Mutating a nanobody against an IrrE N-terminal-like protein

The starting design is a 121-residue nanobody set against an IrrE N-terminal-like domain-containing protein from Gammaproteobacteria. Its CDR1, CDR2 and framework lie along the target's strands, while CDR3 reaches the neighbouring helices. All structures here, and all verdicts on whether binding rises, falls or holds, come from computation rather than measurement.

Target sequence: MIYIEGGTKTQRALSKELYYFCSQELAIKKQIDIDLKIQDIENAQAWTDHEGEGKFYIDIEKDLSSDQFITAFCHEMIHVIQHLRDKPISEKEAYQMESGLSEQFKLLNKN

Starting nanobody: QVQLVESGGGLVQAGGSLRLSCAASGFTFTSAYMAWYRQAPGKEREWVAAIQGSNGSTRYADSVKGRFTISRDNAKNTVYLQMNSLKPEDTAVYYCNVRIPEGGRGYDMYWGQGTQVTVSA

This is the structural model for those sequences.
Amino acid sequence: MIYIEGGTKTQRALSKELYYFCSQELAIKKQIDIDLKIQDIENAQAWTDHEGEGKFYIDIEKDLSSDQFITAFCHEMIHVIQHLRDKPISEKEAYQMESGLSEQFKLLNKN
Amino acid sequence: QVQLVESGGGLVQAGGSLRLSCAASGFTFTSAYMAWYRQAPGKEREWVAAIQGSNGSTRYADSVKGRFTISRDNAKNTVYLQMNSLKPEDTAVYYCNVRIPEGGRGYDMYWGQGTQVTVSA
């Protein structure tokens, strides 16, 4: 389940759609909870934290374009699956995978 | 070189309080995103609380909300974790953390050595 604080109506709607899309594409089979906060973030576009047992906290910068927001959300969801598989966080992996996810999302939602 | 040194851990009875400190050096402290994590035996390291540098905004894991307070002292380059109403479940090694952005969405994480907190029933 995703809980969303802040952001525009468009950003909140995108977040819900991206959550379900990324969960399906990344084959997230465990029940997880995401506490998303769309807010001002200094010197970064997004962060992901894990409390444990599938409870995640994601922050995303509110002053992003829709394309940047989509890409940032996908990037952080890759960190979510890294945690769920008990793997070290890899920014290299997240950067390598994010464009595939974000482009697929945009193609499916063009209409 | 990034250095983080935790202190203030110890043994305390349930319901008690402790204040952890993290002395920081080797990066621009005043704008840094600082956090506390904890790791109990046999568990993965878990996020506890964070504080942003510029606006002082704080965020807490649900398991510690209302009991723990993160704060910073820019004059001393130090981050604190005030822990009140401690429970045996809070027993863990507590680690200080800084995130240093690489541009865009990426960042590097740096860790202290940890300080042990033990809460007896």

Residues are numbered sequentially along each chain, not by an antibody scheme. Each mutant is built on and compared with the template, the best design so far.

What happens with asparagine in place of Tyr107? This CDR3 tyrosine rests on the target's Trp47. Prediction: the mutant binds about as well, and the template stays. Asparagine still touches that tryptophan and adds a backbone hydrogen bond to the target's Glu91, so a ring seems dispensable here.

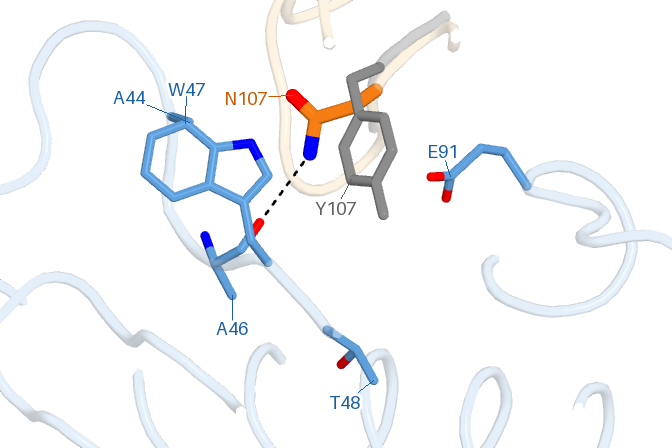
Asparagine (orange) in place of Tyr107 (gray), with the target's Trp47 and Glu91 among the residues in blue. Here and below, any dashes link polar atoms that lie close in one sampled model; only those that persist from model to model count as bonds in the text.

How does tyrosine fare in place of Arg59? This CDR2 arginine forms salt bridges with the target's Asp35 and Asp59, hydrogen-bonds to the backbone of Asp35 and Ile58, and lies against Lys37 and Tyr57. Prediction: a poorer binder, which is set aside. No reliable pose emerges, but a neutral ring probably cannot replace arginine's charge and array of hydrogen-bond donors.

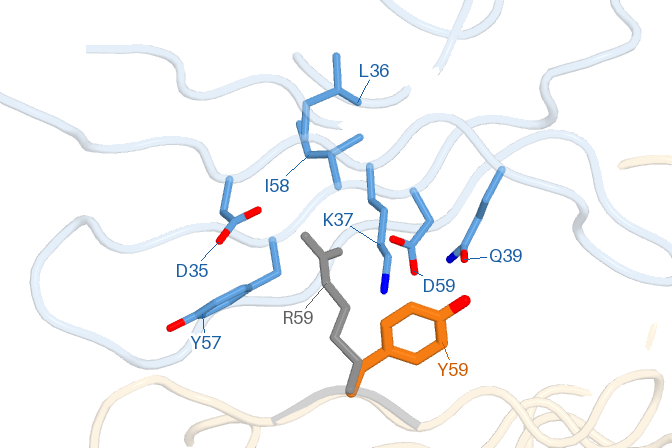
Tyrosine in place of Arg59, overlaid on the template's pose near the target's Asp35, Ile58 and Asp59.

What about arginine in place of Tyr33? In CDR1, this tyrosine leans on the target's Trp47 and hydrogen-bonds to Asp49. Prediction: the mutant is a better binder and becomes the template. Arg33 keeps the tryptophan contact and forms salt bridges with the target's Asp49 and Asp59. Its flat, charged tip likely suits an aromatic ring flanked by acids.

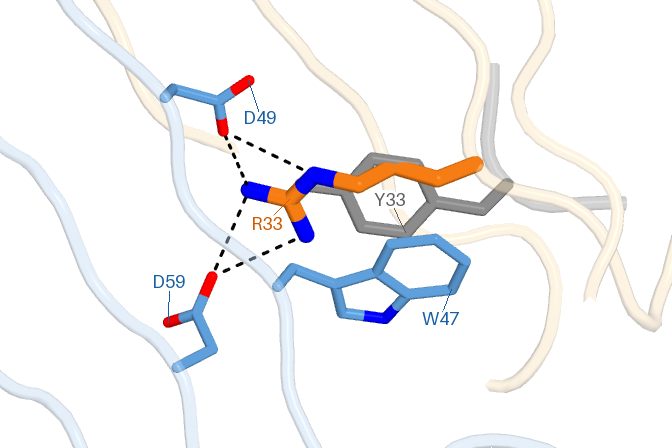
Arginine in place of Tyr33, with the target's Trp47, Asp49 and Asp59.

What does glycine do in place of Arg105? This CDR3 arginine lies against the target's Thr71, Ala72, His75 and Tyr95, hydrogen-bonds to Gln45 and pairs with Glu98. Prediction: glycine makes a poorer binder and is dropped. Only a backbone hydrogen bond to the target's Tyr95 survives at this position, suggesting that the side chain helps hold the loop against the helices.

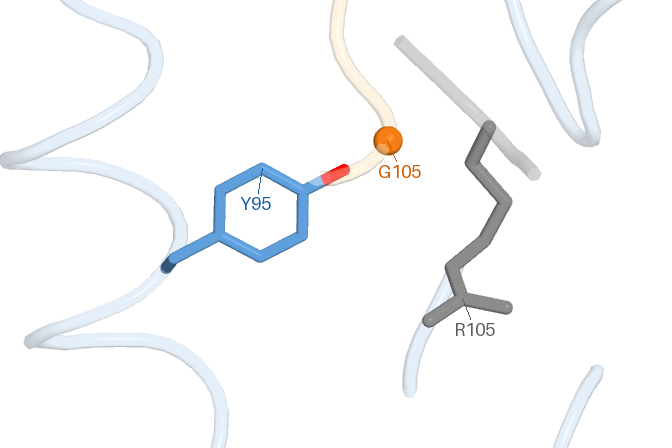
Glycine in place of Arg105 near the target's Tyr95, with the template overlaid on the mutant's pose.

What follows from valine in place of Arg33, together with leucine in place of Gly103? Arg33 links the target's Trp47, Asp49 and Asp59, while Gly103 in CDR3 only grazes Tyr95. Prediction: this is a far poorer binder, and neither mutation is kept. The complex cannot be modelled with confidence. Losing the salt bridges is a plausible cause, but leucine could also disturb the loop.

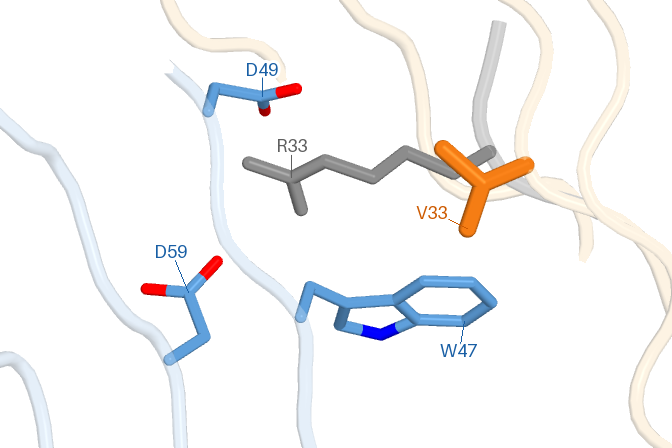
Valine in place of Arg33, with the target's Trp47, Asp49 and Asp59.

How does alanine compare in place of Arg105, which stretches across the target's helices to Glu98? Prediction: the result is a poorer binder, so arginine stays. Alanine touches only the target's His75, and a methyl group is presumably too short and too nonpolar to do arginine's job.

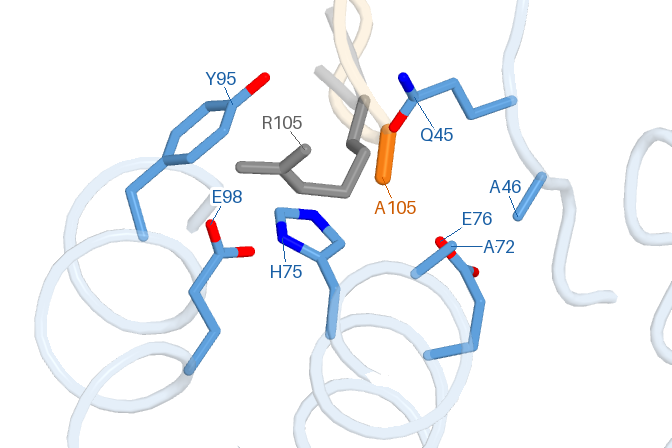
Alanine in place of Arg105, with the target's Gln45, His75 and Glu98.

What comes of arginine in place of Gly104? This CDR3 glycine just brushes the target's Ala44, Gln45 and Tyr95. Prediction: a better binder results, and it takes over as template. Arg104 hydrogen-bonds to the target's Tyr95 through its backbone. Its side chain finds no steady partner, so the contacts explain little, though replacing a flexible glycine may settle the loop.

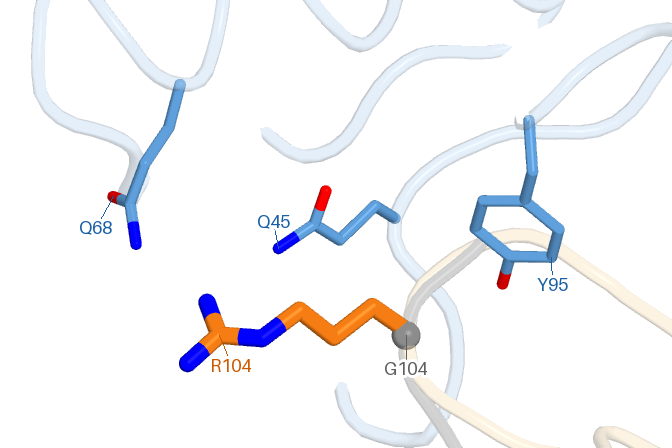
Arginine in place of Gly104, with the target's Gln45, Gln68 and Tyr95.

What happens with tyrosine in place of Arg105, the partner of the target's Gln45, His75 and Glu98? Prediction: the mutant is a much poorer binder and is discarded. The ring sits on the target's Thr71, Ala72 and His75 and hydrogen-bonds to the backbone of Gln68, but the links to Gln45 and Glu98 disappear. Bulk alone is apparently not enough.

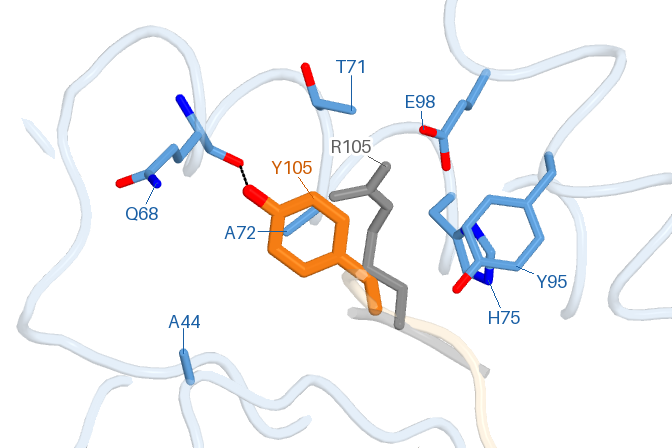
Tyrosine in place of Arg105, with the target's Gln68, Thr71, Ala72, His75 and Glu98.

And tryptophan in place of Arg105, on that same patch between the target's Gln45 and Glu98? Prediction: tryptophan gives a better binder, the new template. It nestles against the target's Ala44, Ala46, Leu64, Gln68, Thr71, Ala72 and His75, and its backbone hydrogen-bonds to Ala44 and His75. Its ring NH also bonds to Glu98. The likely advantage is filling a largely nonpolar pocket while engaging that glutamate, which glycine, alanine and tyrosine all miss.

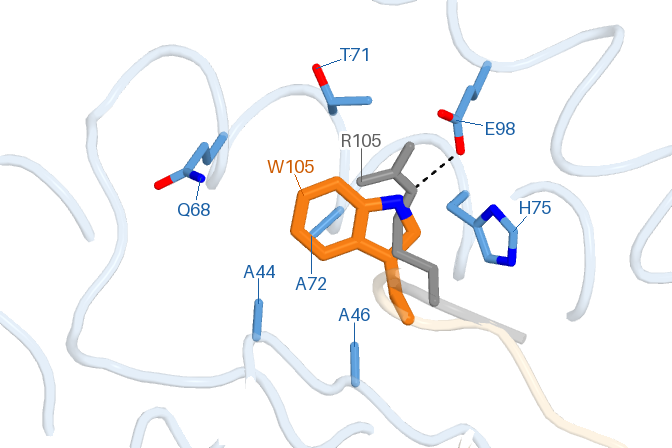
Tryptophan in place of Arg105, with the target's Ala44, Ala46, Ala72, His75 and Glu98.

How does lysine fare in place of Arg59, which spans the target's Asp35 and Asp59 and the strand backbone? Prediction: a far poorer binder, leaving the template unchanged. Lysine still pairs with the target's Asp59 but loses Asp35 and the backbone hydrogen bonds. As with tyrosine, the missing piece seems to be arginine's forked guanidinium group, which can hold several partners at once.

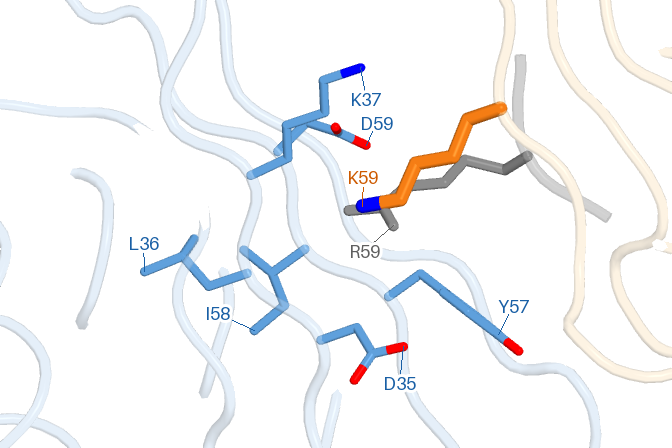
Lysine in place of Arg59, with the target's Asp35, Ile58 and Asp59.

What about tyrosine in place of Ser54? This CDR2 serine hydrogen-bonds to the backbone of the target's Ile41 and touches Glu42. Prediction: the mutant binds far more poorly and is not kept. Tyrosine contacts the target's Glu42, but the Ile41 bond goes, as do hydrogen bonds from the nanobody's nearby Gln52 and Asn55. A large ring may unseat this loop.

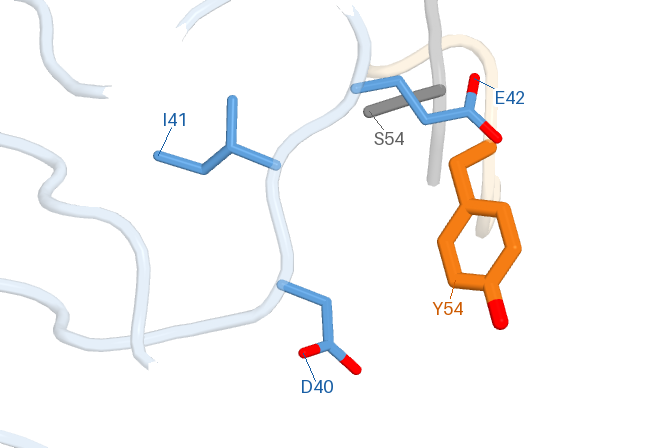
Tyrosine in place of Ser54, with the target's Asp40, Ile41 and Glu42.

What does phenylalanine do in place of Tyr107, which now rests on the target's Trp47 and Glu91? Prediction: removing the hydroxyl yields a much poorer binder, so tyrosine remains. The ring keeps the target's Trp47 but loses Glu91. Since asparagine was tolerated on an earlier template, polarity may matter here, though the contacts hardly explain so large a drop.

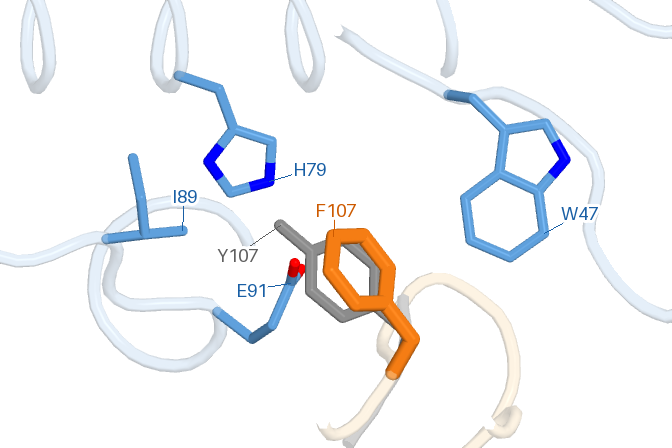
Phenylalanine in place of Tyr107, with the target's Trp47 and Glu91.

What follows from lysine in place of Arg33, which lies on the target's Trp47 and pairs with Asp49 and Asp59? Prediction: lysine makes a far poorer binder and is rejected. It preserves all those contacts, so they do not account for the loss. Elsewhere, the nanobody's Gln52 stops packing on the target's Trp47, and its own Trp47 loses a hydrogen bond to the target's Asp49. Arginine's shape may help organize its neighbours.

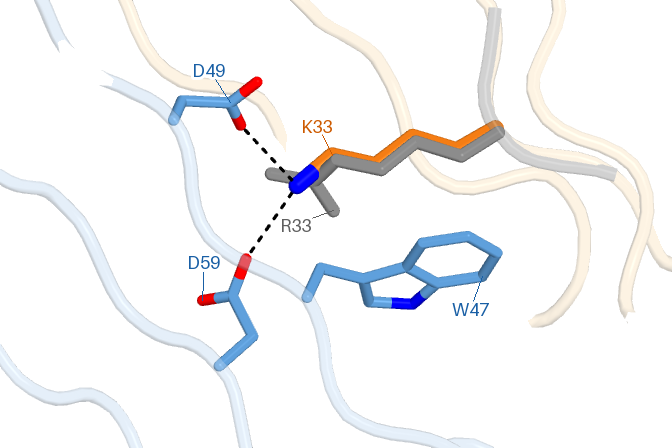
Lysine in place of Arg33, with the target's Trp47, Asp49 and Asp59.

How does arginine compare in place of Ser57, a CDR2 residue that hydrogen-bonds to the target's Gln39? Prediction: binding is essentially unchanged, and the template stands. Arg57 gains a salt bridge with the target's Asp40, but the Gln39 bond is lost, as is the pairing of the nanobody's Arg33 with the target's Asp59. Gains and losses may simply cancel.

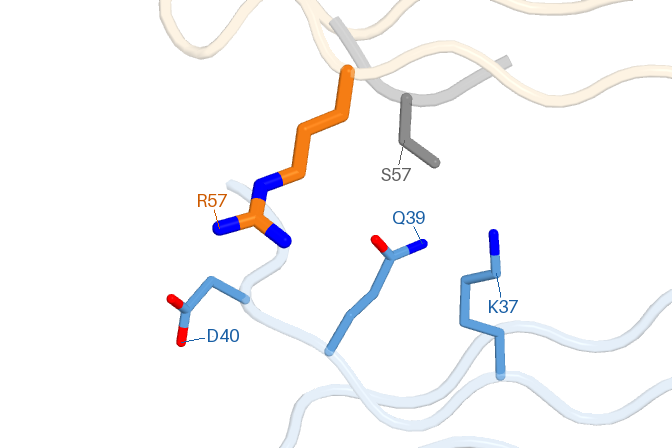
Arginine in place of Ser57, with the target's Lys37, Gln39 and Asp40.

What happens with leucine in place of Gly53 and aspartate in place of Ser57? In CDR2, the glycine has no lasting contact with the target, while the serine bonds to Gln39. Prediction: the pair makes a better binder and becomes the template. Asp57 keeps the bond to the target's Gln39 and adds a salt bridge with Lys37, despite lying near the like-charged Asp59. Leu53 makes no steady contact but might shape the loop, so neither mutation can take sole credit.

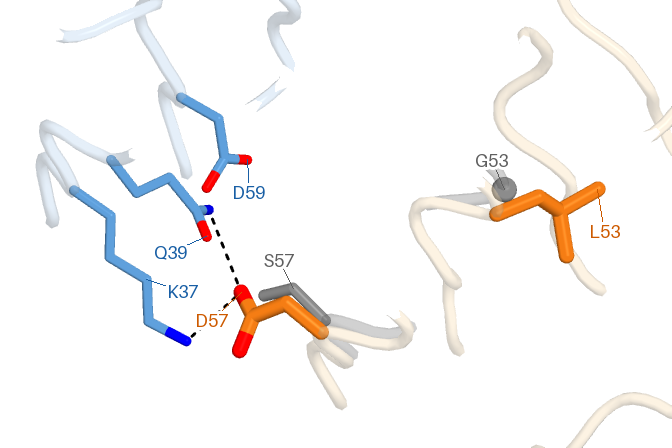
Aspartate in place of Ser57 and leucine in place of Gly53, with the target's Lys37, Gln39 and Asp59.

What comes of aspartate in place of Gly106, whose backbone in CDR3 hydrogen-bonds to the target's Tyr95? Prediction: this mutant is a far poorer binder and is dropped. Aspartate presses against the target's Glu91 and Tyr95, and both it and the nanobody's Glu102 lose backbone bonds to that tyrosine. Charge repulsion and crowding are likely causes.

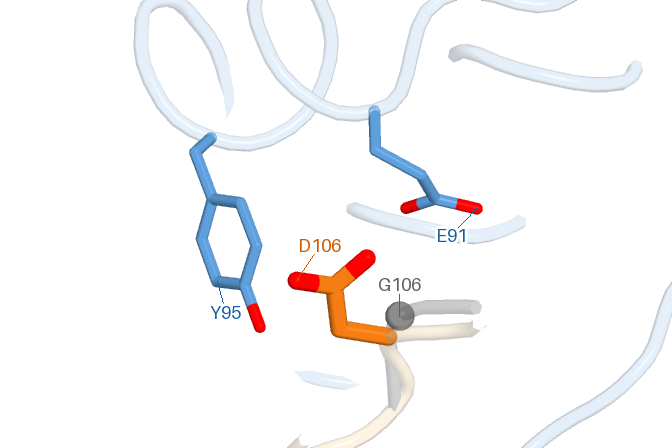
Aspartate in place of Gly106, with the target's Glu91 and Tyr95.

The best design overall carries Arg33, Leu53, Asp57, Arg104 and Trp105. It is a far better predicted binder than the starting design, with a confidently modelled interface.

Final nanobody: QVQLVESGGGLVQAGGSLRLSCAASGFTFTSARMAWYRQAPGKEREWVAAIQLSNGDTRYADSVKGRFTISRDNAKNTVYLQMNSLKPEDTAVYYCNVRIPEGRWGYDMYWGQGTQVTVSA

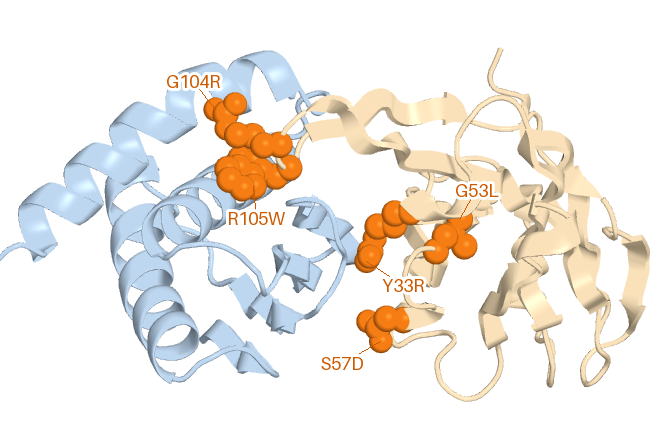
The final complex, with the target in pale blue, the nanobody in pale orange and the mutated side chains as orange spheres.

Along the target's strands, the predictions favor arginine at nanobody positions 33 and 59, facing the target's Trp47, Asp35, Asp49 and Asp59, with Arg99 also pairing with Asp49. Lysine is a poor substitute at 33 or 59. In CDR2, they favor serine over a bulky tyrosine at 54, and aspartate at 57 beside the target's Lys37, tested only alongside Leu53.

At the helices, the predictions favor tryptophan at nanobody position 105, filling the pocket around the target's Ala72 and His75 while bonding to Glu98. Glycine, alanine and tyrosine all fall short there. Arginine at 104 and glycine at 106 offer their backbones to the target's Tyr95, and 107 appears to prefer a side chain with a polar group. Near the target's Glu91, the predictions argue against an acid at 106 or a bare phenyl ring at 107.